Editing a nanobody against a TfoX C-terminal domain protein

The target, a TfoX C-terminal domain-containing protein from Bacilli: MKISQMKNLGEVNEAKLNQVGIMNSESLIRLGTEQAFLKVRDLVDDGACMNFLLALEGAIQDVPKKEITSERKTALQAFYRQVCSEK

The starting nanobody: QVQLQESGGGLVQAGGSLTLSCAVSGLTSSNYVIGWFRQAPGKEREFVAAIYLGGGSTYYTDSVKGRFTISRDNAKNTVFLQMNSLKPEDTAVYYCAALSLLKSNLLVDRGSYDYWGQGTQVTVSS

Predicted structure:
Amino acid sequence: MKISQMKNLGEVNEAKLNQVGIMNSESLIRLGTEQAFLKVRDLVDDGACMNFLLALEGAIQDVPKKEITSERKTALQAFYRQVCSEK
Amino acid sequence: QVQLQESGGGLVQAGGSLTLSCAVSGLTSSNYVIGWFRQAPGKEREFVAAIYLGGGSTYYTDSVKGRFTISRDNAKNTVFLQMNSLKPEDTAVYYCAALSLLKSNLLVDRGSYDYWGQGTQVTVSS
Repeated sequence: MKISQMKNLGEVNEAKLNQVGIMNSESLIRLGTEQAFLKVRDLVDDGACMNFLLALEGAIQDVPKKEITSERKTALQAFYRQVCSEK
Repeated sequence: QVQLQESGGGLVQAGGSLTLSCAVSGLTSSNYVIGWFRQAPGKEREFVAAIYLGGGSTYYTDSVKGRFTISRDNAKNTVFLQMNSLKPEDTAVYYCAALSLLKSNLLVDRGSYDYWGQGTQVTVSS
């Protein structure tokens, strides 16, 4: 299905993902959260934030962002700090 | 500890249907993907389908899209693979496996799955 039909992701997020070749839900789910975030941040939007990272995760799992477990959020926060501290 | 047990394999004619079950125990959270893989004689174990236990997102390899459906029973911790329109090339040992989301979400990579069942044989006769 279209990216903008997934939970947590709208047309703005879809446009960014499309610019890096991620055109549908299947491609996003196959690629995974961290790699999709890096592609968008590195190639389209160097201001991509933790909220976008969580939106990707919730969309891929098909849960609202608030329902992502605390353990998974902690892993994503550590990933985010590592990649964003590199400027 | 996570344990997986497949059942439901058997012999079926081409065009037929079968439902495989994977009983999953030992999960402490919904931070897992459950996947089905298959291995035909002389071939490597290949990805078939996966489901996120949390939200129920699914992903299928191209050769089974539209024919196979992966699902779960939340109350019983069982994952199902409904296989329709079976072809002789679907003949294989089918394995279920668990991937911890604390490590990755690389669904198609068999090396990312930490826990495996012992497999169930599916044979599709022409």

The site was largely helical. The nanobody's CDR2 lay against target E26, R30, I60 and Q61, while CDR1 reached target loop residue T69. CDR3 met target R30, G32, T33, E71 and R72. Numbering is sequential along each chain, with no antibody scheme.

Every structure and binding effect described here was computed rather than measured. Each design was made from the best one so far, called the incumbent.

Design 1. The L102->Y variant was built from the starting nanobody, and was predicted to bind about equally well. Both leucine and tyrosine at this CDR3 position rested against target E71, so the ring found no new partner. The edit was not kept.

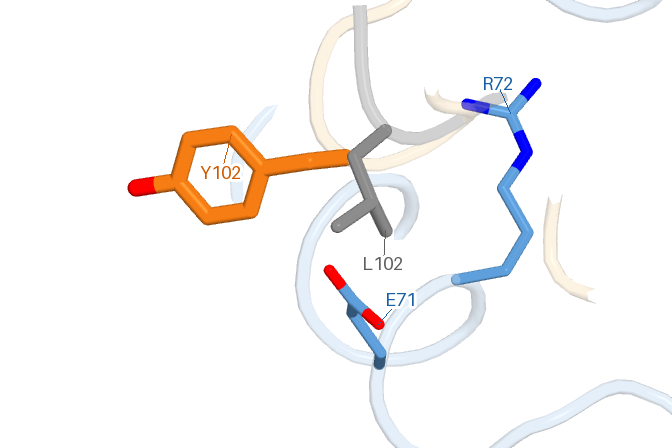
L102->Y beside target E71 and R72, with the old side chain gray, the new one orange and target residues blue. Here and below, any dashes link polar atoms that lie close in one sampled model; the text follows the consensus of the predictions, so the two can differ.

Design 2. Owing to G55->L, the modelled complex weakened. This CDR2 glycine had only grazed target Q61, D62 and V63, and the variant could not be placed reliably. The loop may have needed glycine's small size or backbone freedom, and G55 stayed.

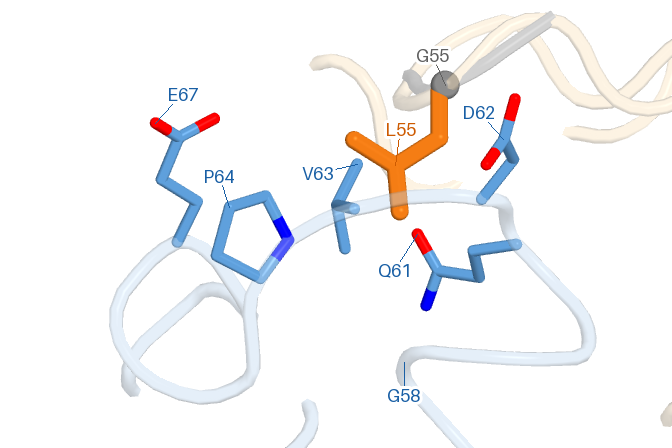
G55->L overlaid on the earlier pose, near target Q61, D62 and V63.

Design 3. Taken as a whole, Y52->H + S57->Q + L106->F was expected to bind far less tightly than the incumbent. In CDR2, Y52 had leaned on target I60 and Q61, and S57 had hydrogen-bonded to the I60 backbone. CDR3's L106 had merely brushed target L31. No dependable arrangement emerged to show which edit was responsible, and all were dropped.

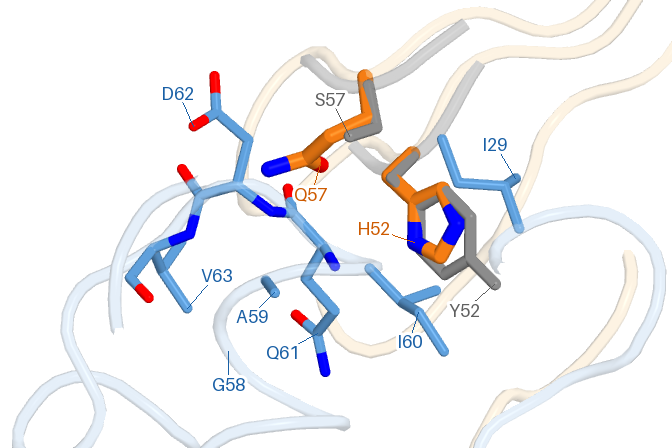
S57->Q and Y52->H overlaid on the earlier pose, near target I60 and Q61.

Design 4. The N105->S variant was predicted to be the stronger binder, and became the incumbent. The CDR3 asparagine had sat against target G32 and hydrogen-bonded to T33. Serine bonded to the target's T33 backbone and to E34, while binder L107 gained contact with target I29. A shorter polar side chain may have let the loop settle closer.

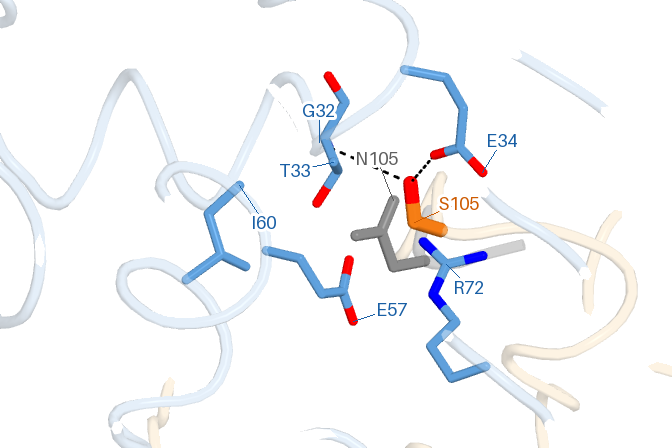
N105->S with target G32, T33 and E34.

Design 5. With S57->D + L102->I + L107->W, the computed complex weakened greatly, and the edits were discarded. Binder S57 had been hydrogen-bonding to the target backbone at I60, Q61 and D62, while CDR3's L102 and L107 met target E71 and I29, respectively. The variant's placement was uncertain. Aspartate cannot normally donate a hydrogen bond as serine does, but the reshaped CDR3 side chains could also have mattered.

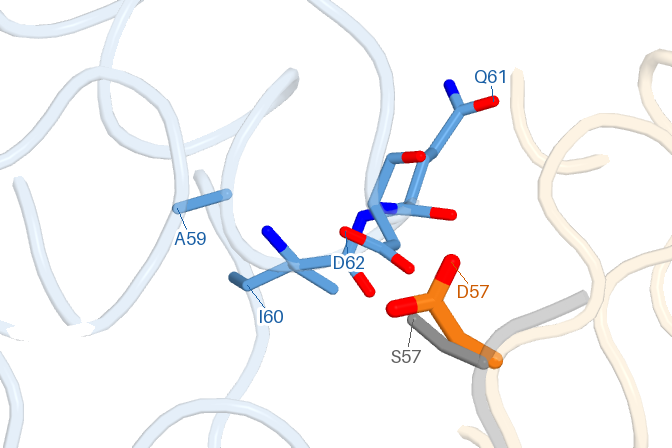
S57->D overlaid on the earlier pose, near target I60, Q61 and D62.

Design 6. Taken together, S57->V + L101->K gave much looser predicted binding than the incumbent, which stood. Valine removed the hydroxyl that had bonded to the target backbone. In CDR3, L101 had bonded to target R72 through its own backbone, so lysine may have brought like charges together. Without a trustworthy model of the complex, neither explanation could be confirmed.

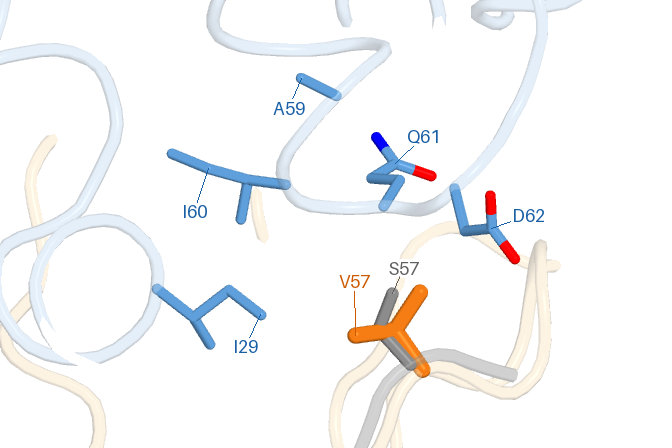
S57->V overlaid on the earlier pose, near target I60, Q61 and D62.

Design 7. The Y59->F variant was built from the incumbent, and was predicted to be much the weaker binder. The CDR2 tyrosine had lain against target E26 and R30 and hydrogen-bonded to R30. Without its hydroxyl, the nanobody found no convincing position, suggesting that the bond mattered in this background. Tyrosine stayed.

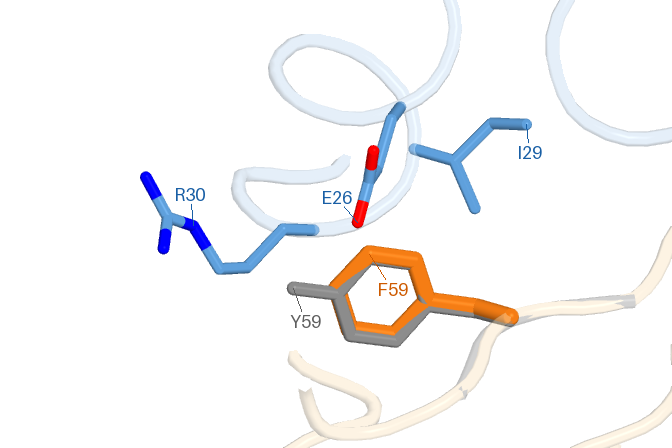
Y59->F with target E26, I29 and R30.

Design 8. After S105->K, the modelled complex remained about as strong as before. The CDR3 serine's bonds to target T33 and E34 disappeared, and lysine made no lasting contact despite the acidic E34 nearby. Those bonds therefore seemed dispensable, and may not explain the gain in design 4. The incumbent kept serine.

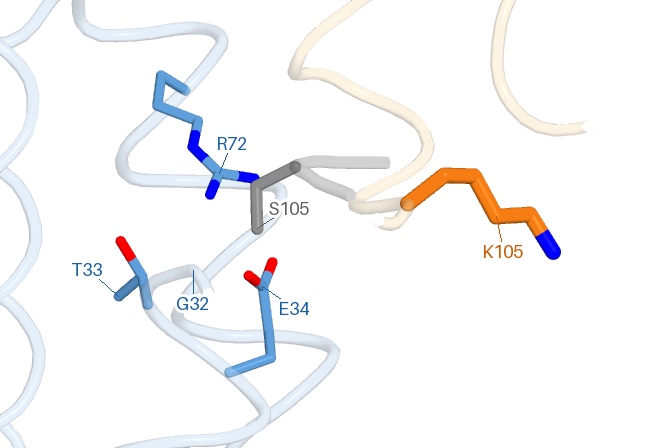
S105->K with target T33, E34 and R72.

Design 9. As a set, G54->L + Y59->F + L106->V was expected to bind more tightly than the incumbent, and replaced it. In CDR2, G54 had scarcely reached target Q61 and V63, whereas leucine nestled against both and T69. Binder F59 lost the hydrogen bond to target R30 but covered I29 as well as E26 and R30. CDR3's V106 only skimmed target R30. Binder S104 took over the bond to target E34 from S105, and binder G55 and S57 lost bonds to the target's Q61 backbone. The leucine's added packing may have offset the missing hydroxyl, though no design isolated its contribution.

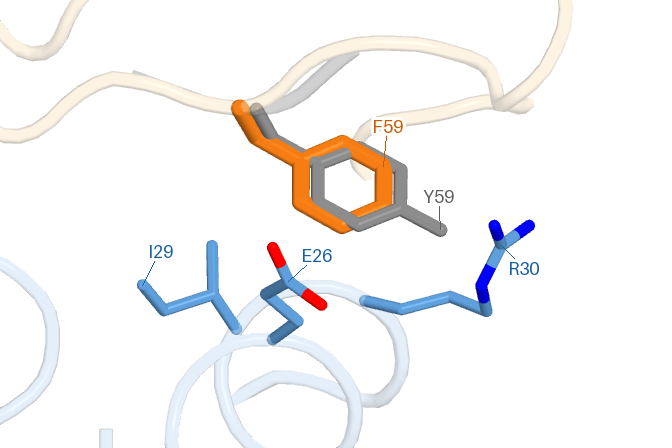
Y59->F beside target E26, I29 and R30.

Design 10. The L54->Y variant, built from the new incumbent, was predicted to be a far weaker binder and was set aside. Leucine had fitted against target Q61, V63 and T69, but tyrosine yielded no reliable fit. Its long, rigid ring was perhaps too much for that space.

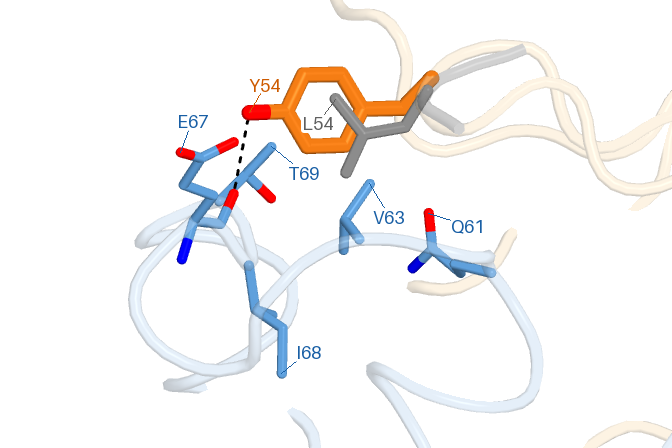
L54->Y with target Q61, V63 and T69.

Design 11. Owing to L54->E + F59->T, the computed complex weakened sharply, and neither edit was kept. The pair put a charge where leucine had met target V63, and removed the ring covering target E26, I29 and R30. Lost hydrophobic packing in CDR2 was a plausible cause, although the new contacts could not be established.

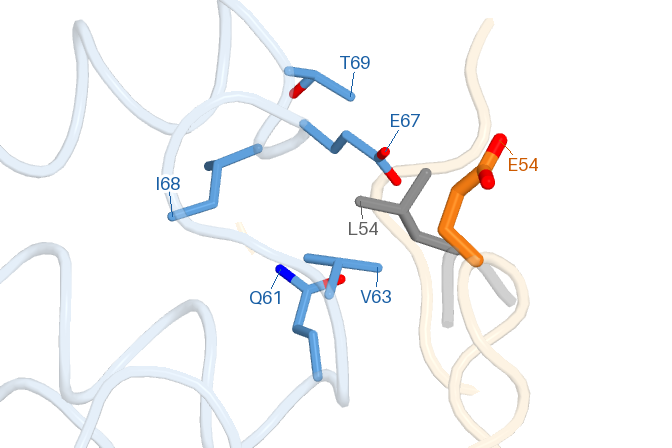
L54->E overlaid on the earlier pose, near target V63, E67 and T69.

Design 12. The Y52->N + S57->T variant was expected to hold the target far less tightly than the incumbent, and was dropped. Asparagine removed the ring lying on target I60 and Q61. Threonine kept a hydroxyl, but its extra methyl may have crowded the approach to the target's I60 backbone. The geometry was too uncertain to separate these effects.

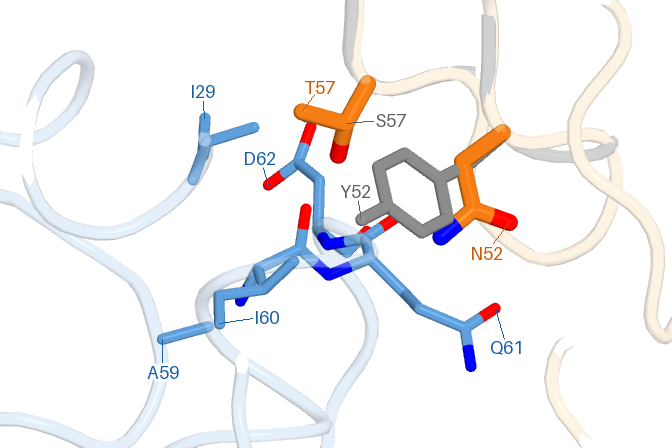
S57->T and Y52->N overlaid on the earlier pose, near target I60 and Q61.

Design 13. The F59->N + L107->G variant was the weaker binder in the prediction, so the incumbent stood. Asparagine still touched target I29 and R30, but not E26. Both it and the backbone of binder Y60 gained hydrogen bonds to target R30. Meanwhile, glycine gave up L107's faint contact with target I29, and binder L54 lost its packing against target Q61. The new polar bonds apparently could not repay the lost packing or a more flexible CDR3.

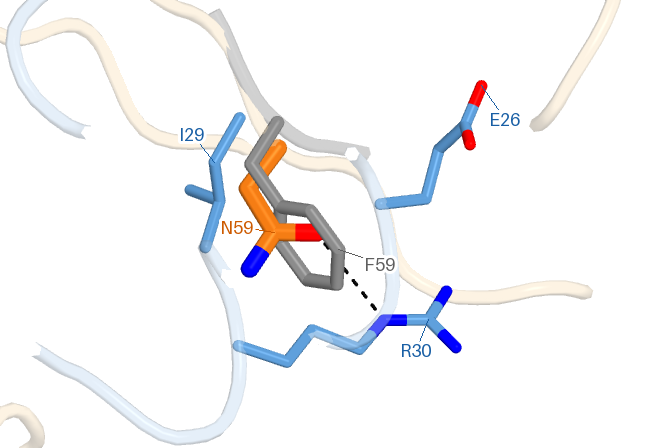
F59->N with target E26, I29 and R30.

Design 14. With L54->F, the modelled complex became much weaker, and leucine was retained. Its fit against target Q61, V63 and T69 gave way to no well-defined arrangement. Since phenylalanine fared like tyrosine, the ring's size or shape was a likelier problem than the hydroxyl.

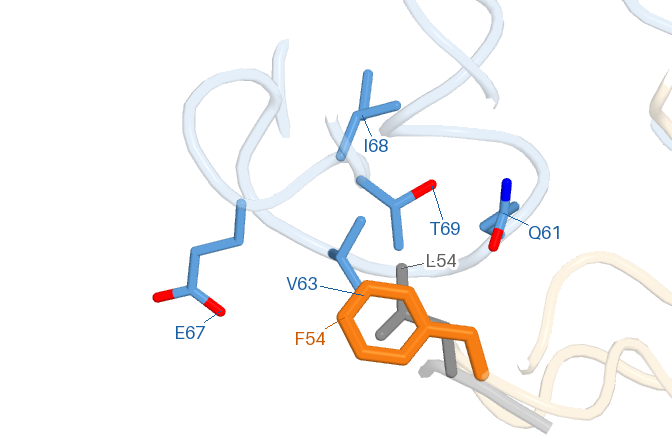
L54->F with target Q61, V63 and T69.

Design 15. Taken together, N31->D + Y52->F gave tighter predicted binding, and this design became the incumbent. In CDR1, aspartate preserved asparagine's packing and hydrogen bond with target T69, though it sat near the like-charged target E71. In CDR2, F52 kept target I60 and Q61 and added I29. Binder L102 and L107 gained packing against target R72 and I29, respectively, while binder S104 let go of target E34. A less polar ring plausibly suited the two isoleucines, but neither edit was tested alone.

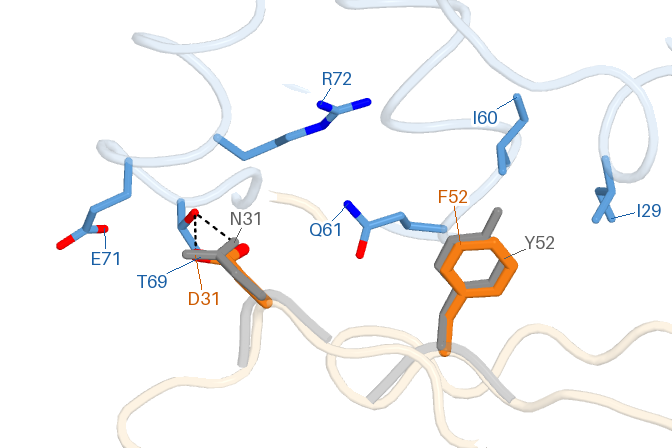
N31->D and Y52->F with target I29, I60, Q61, T69 and E71.

Design 16. The S57->P variant was built from that incumbent, and was predicted to bind far more weakly. Serine had bonded to the target's I60 backbone and rested on Q61, whereas the variant had no credible placement. Proline lacks a hydroxyl and constrains the backbone, either of which could have disturbed CDR2. Serine stayed.

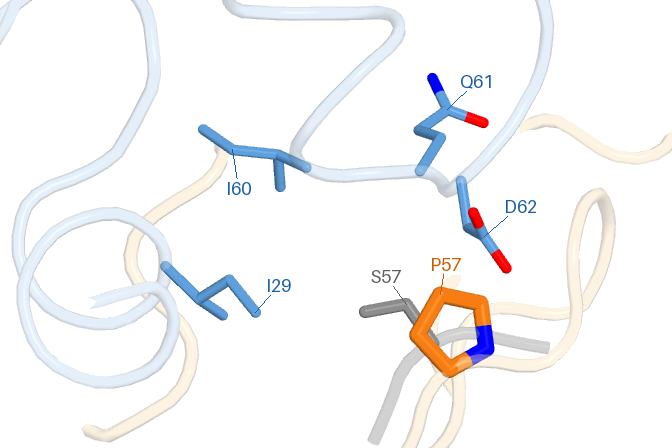
S57->P overlaid on the earlier pose, near target I60 and Q61.

Design 17. Owing to S100->D, the computed complex weakened, and the edit was dropped. Neither residue at this CDR3 position touched the target consistently, so direct contacts did not explain the result. Binder L107 lost its hold on target I29, hinting at a shift in the loop.

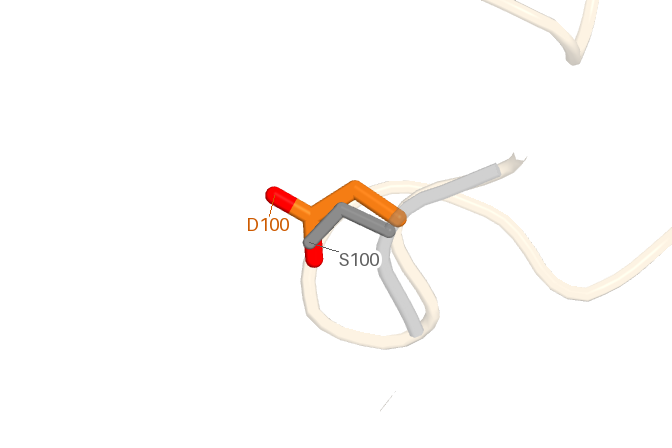
S100->D, with no target residue close enough to be drawn.

The best overall was design 15, with a confidently modelled interface and far better predicted binding than the start. It carried N31->D + Y52->F + G54->L + Y59->F + N105->S + L106->V.

Its sequence: QVQLQESGGGLVQAGGSLTLSCAVSGLTSSDYVIGWFRQAPGKEREFVAAIFLLGGSTFYTDSVKGRFTISRDNAKNTVFLQMNSLKPEDTAVYYCAALSLLKSSVLVDRGSYDYWGQGTQVTVSS

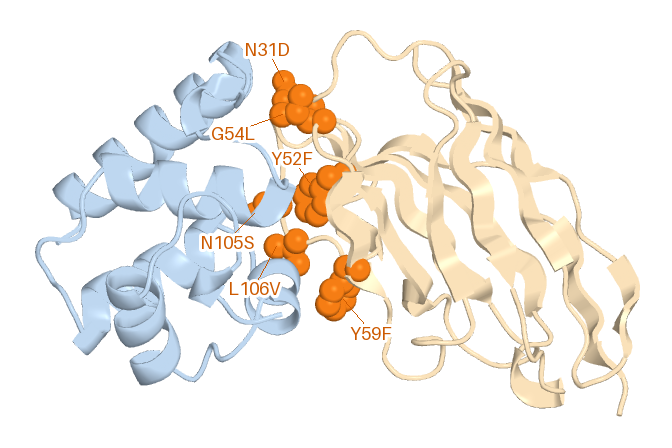
The final complex, with the target pale blue, the binder pale orange and side chains that differ from the start as orange spheres.

Against this target, the predictions favored a hydrophobic CDR2 face around a small hydrogen-bonding residue. Aromatic rings at binder 52 and 59 shared target I29, with F52 also covering I60 and Q61, and F59 covering E26 and R30. Phenylalanine at 59 was favored only once L54 and V106 accompanied it. Binder 54 suited leucine, against target Q61, V63 and T69. Binder 57 suited serine, bonded to the target's I60 backbone. Every design replacing that serine fared far worse, although only proline was tested alone.

Around this core, the favored model placed binder L102, L107 and V108 as nonpolar contacts on the target's helices. Hydrogen bonds joined binder D31 to target T69, binder S105 to target E34, and the binder's L101 backbone to target R72, while framework K65 formed a salt bridge with target E26. Binder 102 also tolerated tyrosine, and 105 lysine. The predictions argued against aromatic rings at binder 54, leucine at 55, aspartate at 100, and combinations that traded the rings at 52 or 59 for smaller polar side chains.